Student: This site on TsaE, a tRNA threonylcarbamoyladenosine biosynthesis protein from Neisseriaceae, mixes acidic side chains with nonpolar ones and exposed backbone. How does a minibinder cover such a surface while making up for the water it displaces?

The target sequence is: METVFLPDEAAAVQFARKWADCLTAPCVVYLLGDLGAGKTTFARGLLRGMGYDGAVKSPTYALVESYAFPDKTVHHFDLYRFSSPGEWDDAGLGELFASDSIGLIEWPQQGRGFVPAADLIFEFSVCGQGRNCTVSAQSETGKRSVDLWQN

The starting binder, 69 residues long, is: MAERILKRLRVLLRILRSTGAGREAEAIVEEAMREVKKNPNDEKKAKRLYRIALRAYKESLRRMRRRRR

Tutor: Every structure and binding effect we discuss is computed, and none is measured. The binder starts with helices 1 and 3 against the target. Each round alters the best design so far, and substitutions carry forward only if they improve the prediction.

Student: What does R65V, in binder helix 3, do in round 1?

Tutor: Predicted binding is about the same, so R65 stays. The arginine hydrogen-bonds to target T73 and forms a salt bridge with D100. Valine instead rests against target A68, F69 and P70, suggesting that nonpolar contact can make up for the lost polar links.

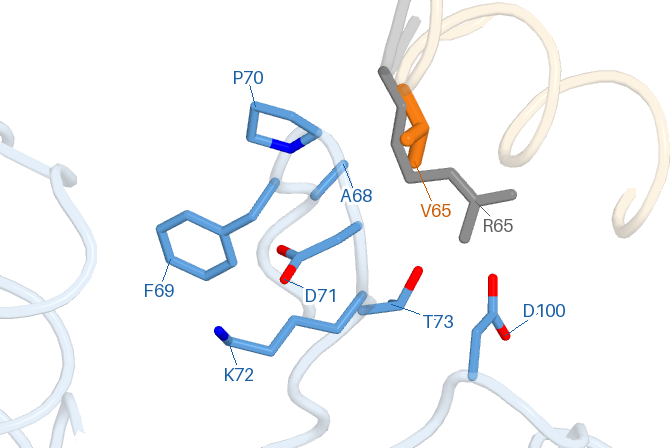
Binder R65V beside target A68, F69, P70, T73 and D100, with the old side chain gray, the new one orange and target residues blue. Dashes in these pictures mark polar contacts in a single prediction; the text goes by what most predictions agree on, which may be fewer bonds.

Student: And R8F, in helix 1, in round 2?

Tutor: It is predicted to bind far worse. Binder R8 hydrogen-bonds to the backbone of target D89 and D90 and lies against A91 and G92. With phenylalanine, the binder cannot be placed reliably. The likely problem is that a phenyl ring has no donors to offer backbone carbonyls.

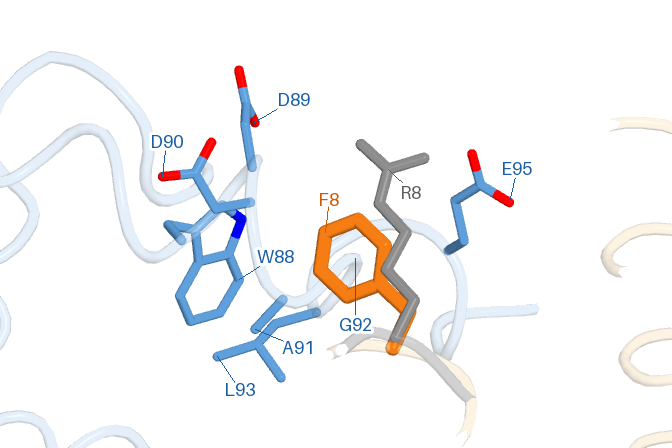
Binder R8F overlaid on the earlier pose, near target D89, D90, A91 and G92.

Student: Round 3 makes T19V, further along that helix.

Tutor: The predicted effect is positive, making this the best design so far. Threonine touches only target S66, while valine reaches S66, Y67 and A68. Binder R65 also gains contact with target D71 and K72. Exchanging a hydroxyl for a methyl preserves the branched shape and probably makes the side chain easier to bury against this strand.

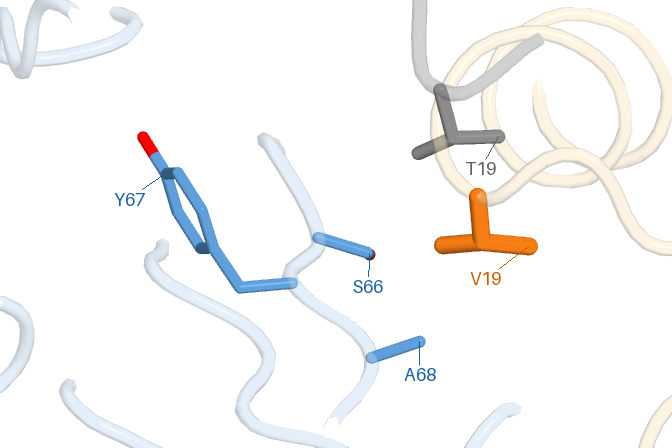
Binder T19V beside target S66, Y67 and A68.

Student: What about its neighbour, with S18N in round 4?

Tutor: That design is predicted to bind worse, so serine remains. Serine only grazes target E65 and S66. Asparagine adds a hydrogen bond to E65, while binder R65 loses contact with target D71. An exposed hydrogen bond competes with water and may earn little, though the contacts don't clearly explain the decline.

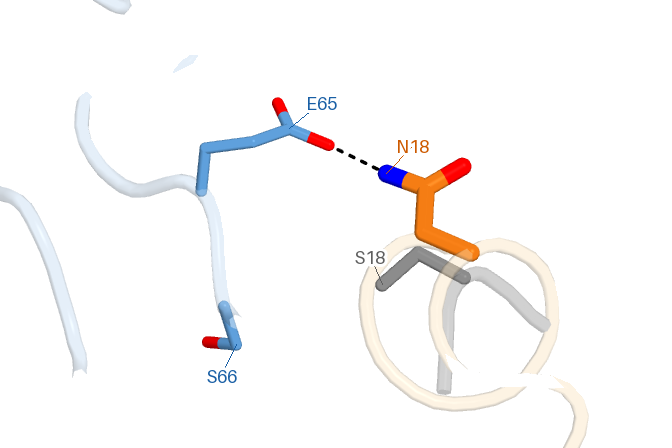
Binder S18N near target E65 and S66.

Student: Round 5 combines R4S and R14E in helix 1 with R51N and R65K in helix 3.

Tutor: The predicted effect is strongly negative, and none is kept. S4 trades a salt bridge with target D90 for a bond to its backbone. E14 puts a negative charge beside target E65, formerly R14's salt-bridge partner. K65 retains the links to target T73 and D100 but loses F69, D71 and K72, and neither residue at binder position 51 makes steady contact. Charge repulsion is a plausible contributor, but no substitution is isolated.

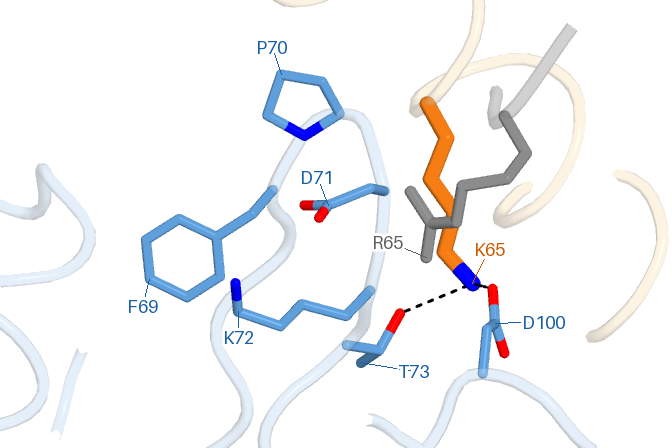
Binder R65K with target F69, D71, K72, T73 and D100.

Student: How does V11F, in helix 1, fare in round 6?

Tutor: It is predicted to bind much worse and is dropped. Valine sits against target L93 and L96, whereas the phenylalanine variant has no dependable bound arrangement. Both side chains are nonpolar, so I infer that the ring is too bulky here.

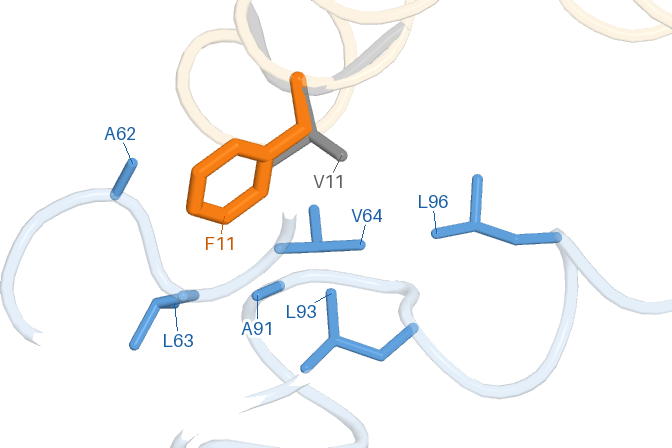
Binder V11F overlaid on the earlier pose, near target V64, A91, L93 and L96.

Student: What happens with R14H in round 7?

Tutor: The design is predicted to bind better, and H14 carries forward alongside V19. Histidine keeps the contact with target A62, replaces the E65 salt bridge with a hydrogen bond, and adds another to the backbone of V64. Its compact polar ring may suit this strand better than a long, flexible cation does.

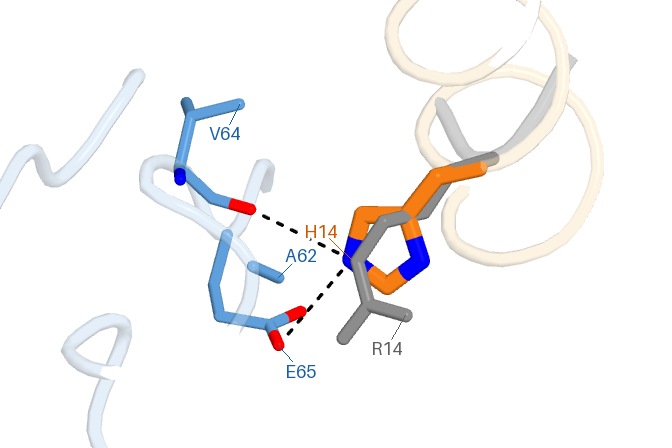
Binder R14H beside target A62, V64 and E65.

Student: Round 8 puts R4N, K7N, H14L and I15W into helix 1.

Tutor: Together they have a large negative predicted effect and are discarded. No trustworthy pose emerges, so the new contacts are unknown. The asparagines remove the charges paired with target D90 and E87, and leucine cannot supply histidine's hydrogen bonds. Tryptophan may also crowd the place where isoleucine meets target V64, S66 and L96. Any of these could contribute.

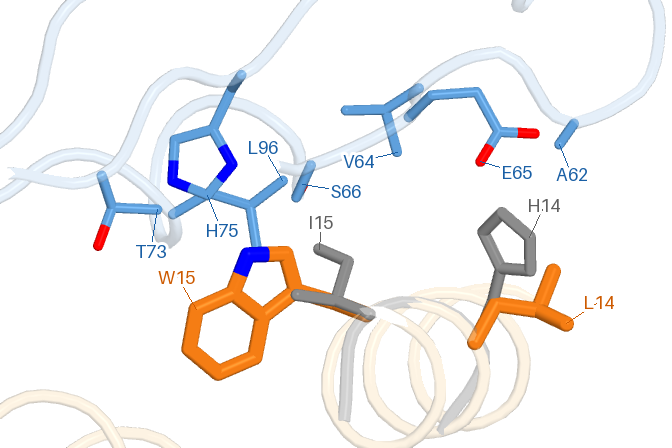
Binder I15W and H14L overlaid on the earlier pose, near target A62, V64, E65, S66 and L96.

Student: And V19K in round 9?

Tutor: Predicted binding is far worse, so valine stays. Lysine forms a salt bridge with target E65 and bonds to the S66 backbone, but gives up Y67 and A68. Binder S18 gains a bond to target E65, yet H14, I15 and R65 lose links to target V64, S66 and T73, respectively. The new charge pair seems to come at the expense of the surrounding fit.

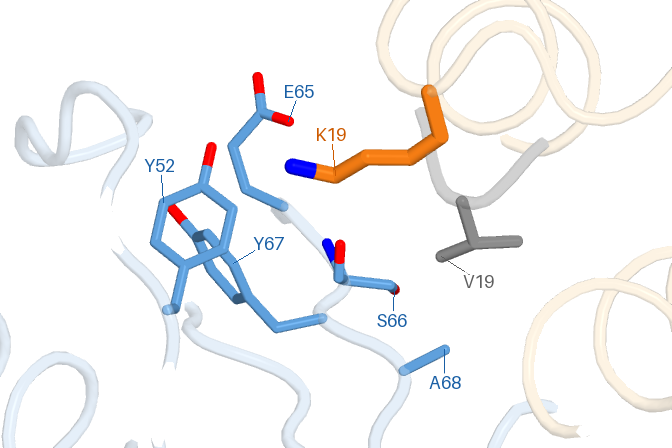
Binder V19K with target E65, S66, Y67 and A68.

Student: Round 10 makes Y50R in helix 3. What follows?

Tutor: The predicted effect is negative, and tyrosine is retained. In the best design so far it only brushes target G92 and E95, while arginine makes a salt bridge with E95. Those contacts alone don't account for the loss.

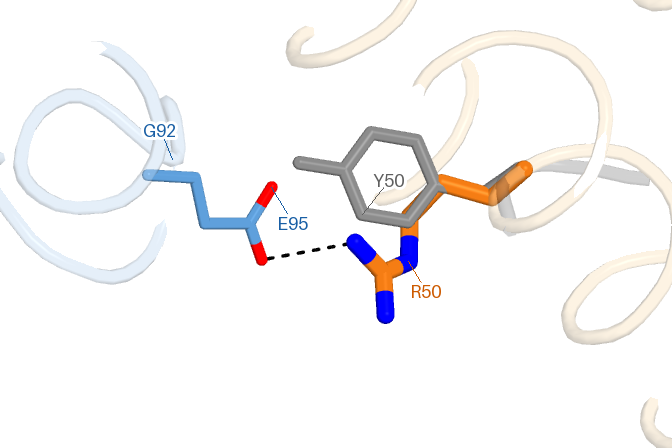
Binder Y50R near target G92 and E95.

Student: What does Y57N, on the same helix, do in round 11?

Tutor: The predicted effect is neutral, so Y57 remains. Asparagine gives up tyrosine's contact with target L96 and finds no steady partner, and binder V19 and R65 lose some contacts too. Meanwhile, binder R8 and Y50 gain polar links to target E95, and S18 gains one to target E65. These changes may offset each other.

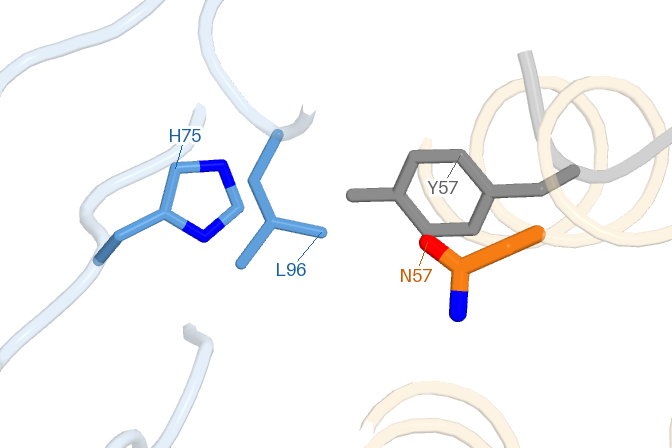
Binder Y57N near target H75 and L96.

Student: Round 12 combines H14R, V19H, Y57A and R65V.

Tutor: This variant is predicted to bind far worse and is set aside. The binder shifts, with R14 holding target A62 but neither V64 nor E65. H19 meets only target S66, and A57 loses L96, although binder K58 picks it up. V65 again lies against target A68, F69 and P70. R65V alone was neutral in the starting design, which casts suspicion on the other substitutions without singling one out.

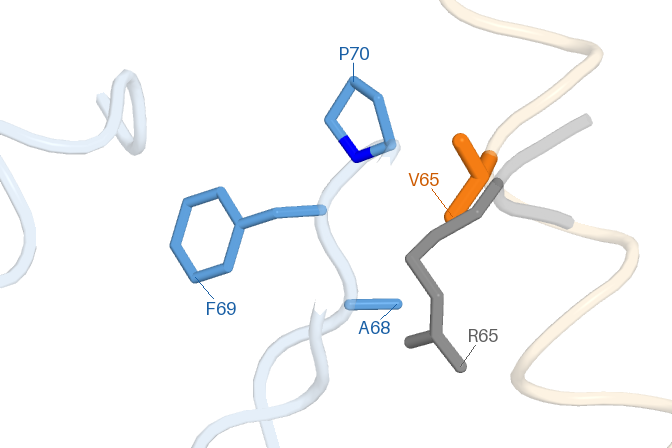
Binder R65V near target A68, F69 and P70, with the old binder overlaid on the new pose.

Student: Round 13 combines K7L and V11I in helix 1 with R65Q and R68L in helix 3.

Tutor: This variant is predicted to bind better, so all four enter the best design so far. L7 keeps target A91 while losing the E87 salt bridge, and I11 touches A91 and L93 where valine touched L93 and L96. Q65 hydrogen-bonds to target T73 and D100, arginine's partners, and to the backbone of F69 and K72. L68 covers target A68, F69 and P70, where arginine merely skimmed P70. Binder R8 and Y50 also gain contact with target D90 and E95, respectively. Better nonpolar coverage and well-placed hydrogen bonds may outweigh the lost charges, but the credit belongs to the group.

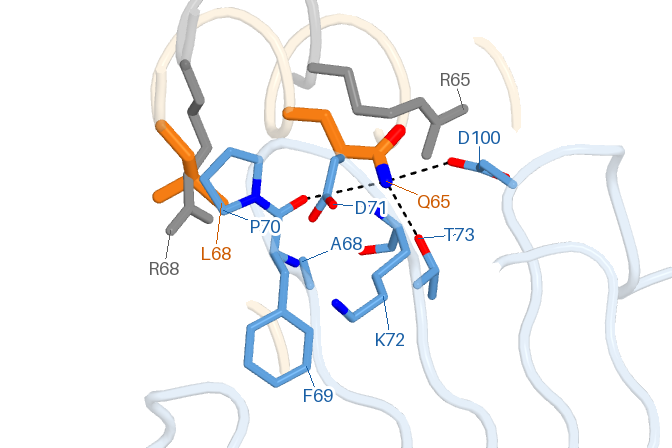
Binder R65Q and R68L with target A68, F69, P70, K72, T73 and D100.

Student: What about R4N, L7R, R8W and I11W in round 14?

Tutor: The predicted effect is large and negative, so none carries forward. The pose moves, and N4 loses the salt bridge to target D90. R7 and W8 engage target E87, but R8's backbone bonds are gone. W11 lies against target A62, L63 and V64, while binder H14 loses its hold on A62 and V64. The two big rings may push helix 1 out of its earlier fit, though their effects can't be separated from the rest.

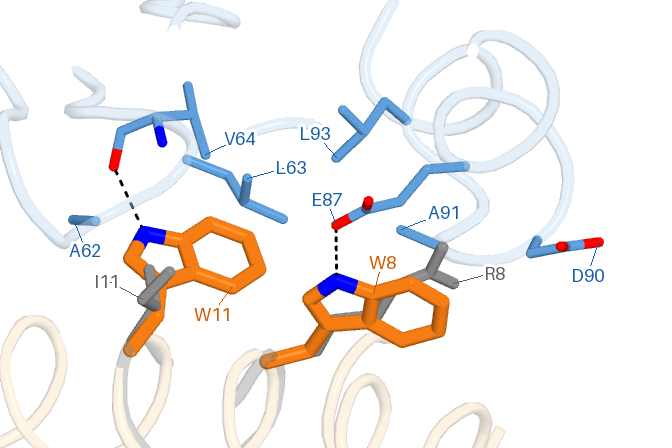
Binder R8W and I11W near target A62, L63, V64, E87 and D90, with the old binder overlaid on the new pose.

Student: Round 15 makes K58R in helix 3.

Tutor: Predicted binding hardly changes, and lysine stays. It makes only glancing contact with target E95 and F97. Arginine reaches the E95 backbone with a hydrogen bond, while binder V19 loses target A68, perhaps an even trade.

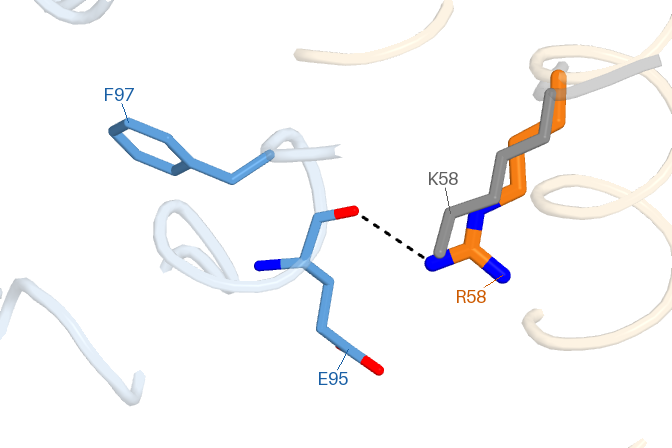
Binder K58R beside target E95 and F97.

Student: Round 16 brings S18N again, in the current design. How does it do?

Tutor: This time the predicted effect is neutral, and serine is kept. Asparagine again replaces a faint contact with a hydrogen bond to target E65, while binder V19 loses target A68. Comparison with round 4 suggests that the substitution's cost depends on the surrounding sequence, but in neither setting does the added bond bring a gain.

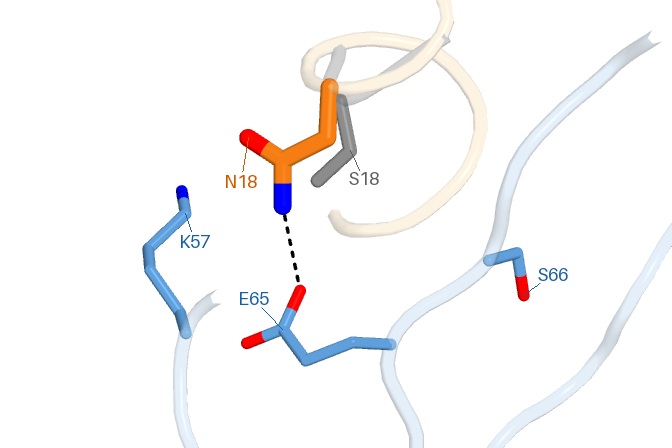
Binder S18N with target K57, E65 and S66.

Student: What do I15M, K58M, Q65P and R69W do in round 17?

Tutor: The design is predicted to bind much worse and is dropped. Its placement is too uncertain to assign new contacts. Proline cannot make Q65's hydrogen bonds and may distort helix 3. The other substitutions alter binder I15's fit against the target strand, the lightly engaged K58, and the terminal loop residue that touches target P70, so the cause remains open.

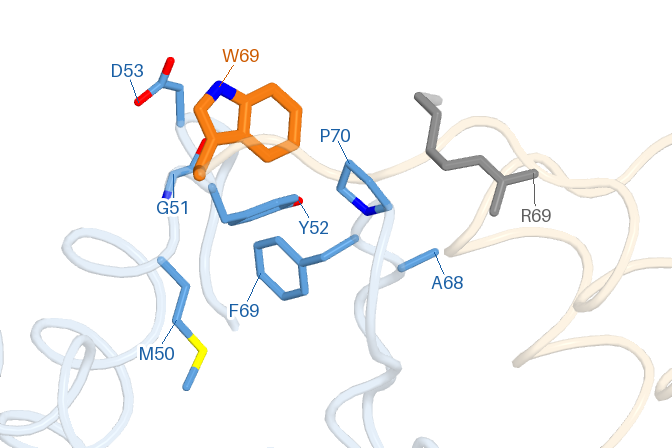
Binder R69W overlaid on the earlier pose, near target Y52, A68, F69 and P70.

Student: And I15V in round 18?

Tutor: It is predicted to bind about as well, leaving I15 in place. The shorter valine keeps target S66 and L96 but loses V64. Binder I11 gains contact with target L96, while Y50 lets go of target E95. Position 15 appears to tolerate a slightly smaller branched side chain.

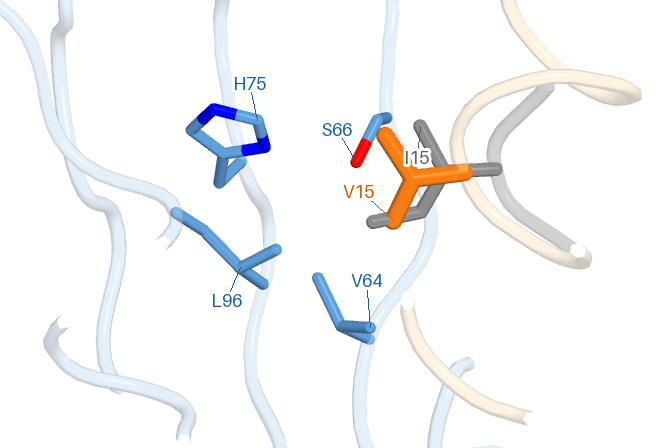
Binder I15V beside target V64, S66, H75 and L96.

Student: Round 19 has R4H, R8Y and V19F in helix 1, with L54H in helix 3.

Tutor: Their predicted effect is strongly negative, and none is adopted. No reliable complex emerges. The substitutions remove both arginines that engage target D90, put a large ring where valine meets S66 and A68, and replace the leucine lying against target E95. Round 2 makes the loss of R8 a reasonable suspect, though tyrosine is not tested alone.

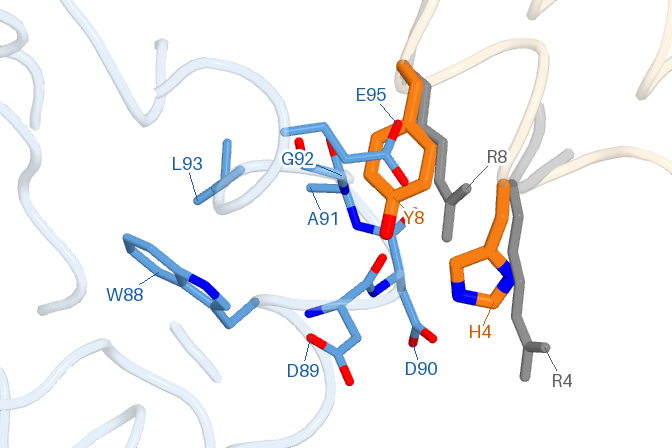
Binder R8Y and R4H overlaid on the earlier pose, near target D89, D90, A91 and G92.

Student: Which design is best overall?

Tutor: The one from round 13, carrying K7L, V11I, R14H, T19V, R65Q and R68L. It is predicted to bind far better than the starting design, and its interface is modelled with confidence.

Its sequence is: MAERILLRLRILLHILRSVGAGREAEAIVEEAMREVKKNPNDEKKAKRLYRIALRAYKESLRRMQRRLR

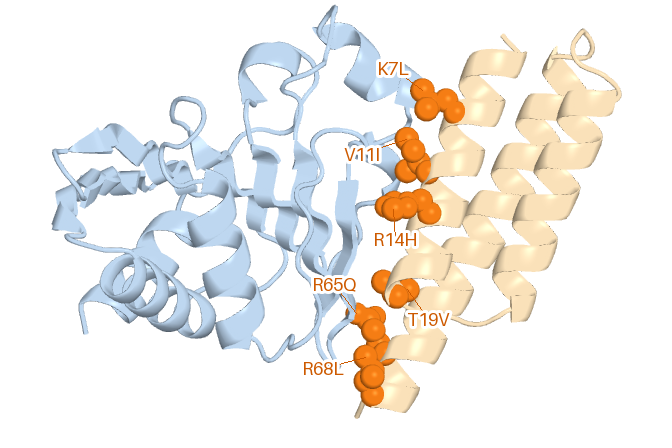
The whole final complex, with the target pale blue, the binder pale orange and side chains that differ from the start as orange spheres.

Student: So what does this target want from a binder?

Tutor: On helix 1, the predictions favor arginine at position 8, bonding to the backbone of target D89 and D90. Binder R4 pairs with D90 beside it, though it is never changed alone. They favor a compact polar ring at 14 for target V64 and E65, and modest branched nonpolar side chains at 11, 15 and 19, running from target A91 and L93 across L96 to S66 and A68.

On helix 3, they favor tyrosine over arginine at 50, which lies with L54 against target E95. As a group with leucine at 7, they also favor glutamine at 65 for hydrogen bonds around target T73 and D100, and leucine at 68 for target A68, F69 and P70. Binder positions 57 and 58 appear more forgiving.

The predictions argue against phenylalanine at 8 or 11 and lysine at 19. Less directly, they discourage other large rings at 8, 11, 15 and 19, an acid at 14 and proline at 65. Although the site is acidic, they favor a close fit and well-placed hydrogen bonds over simply adding salt bridges.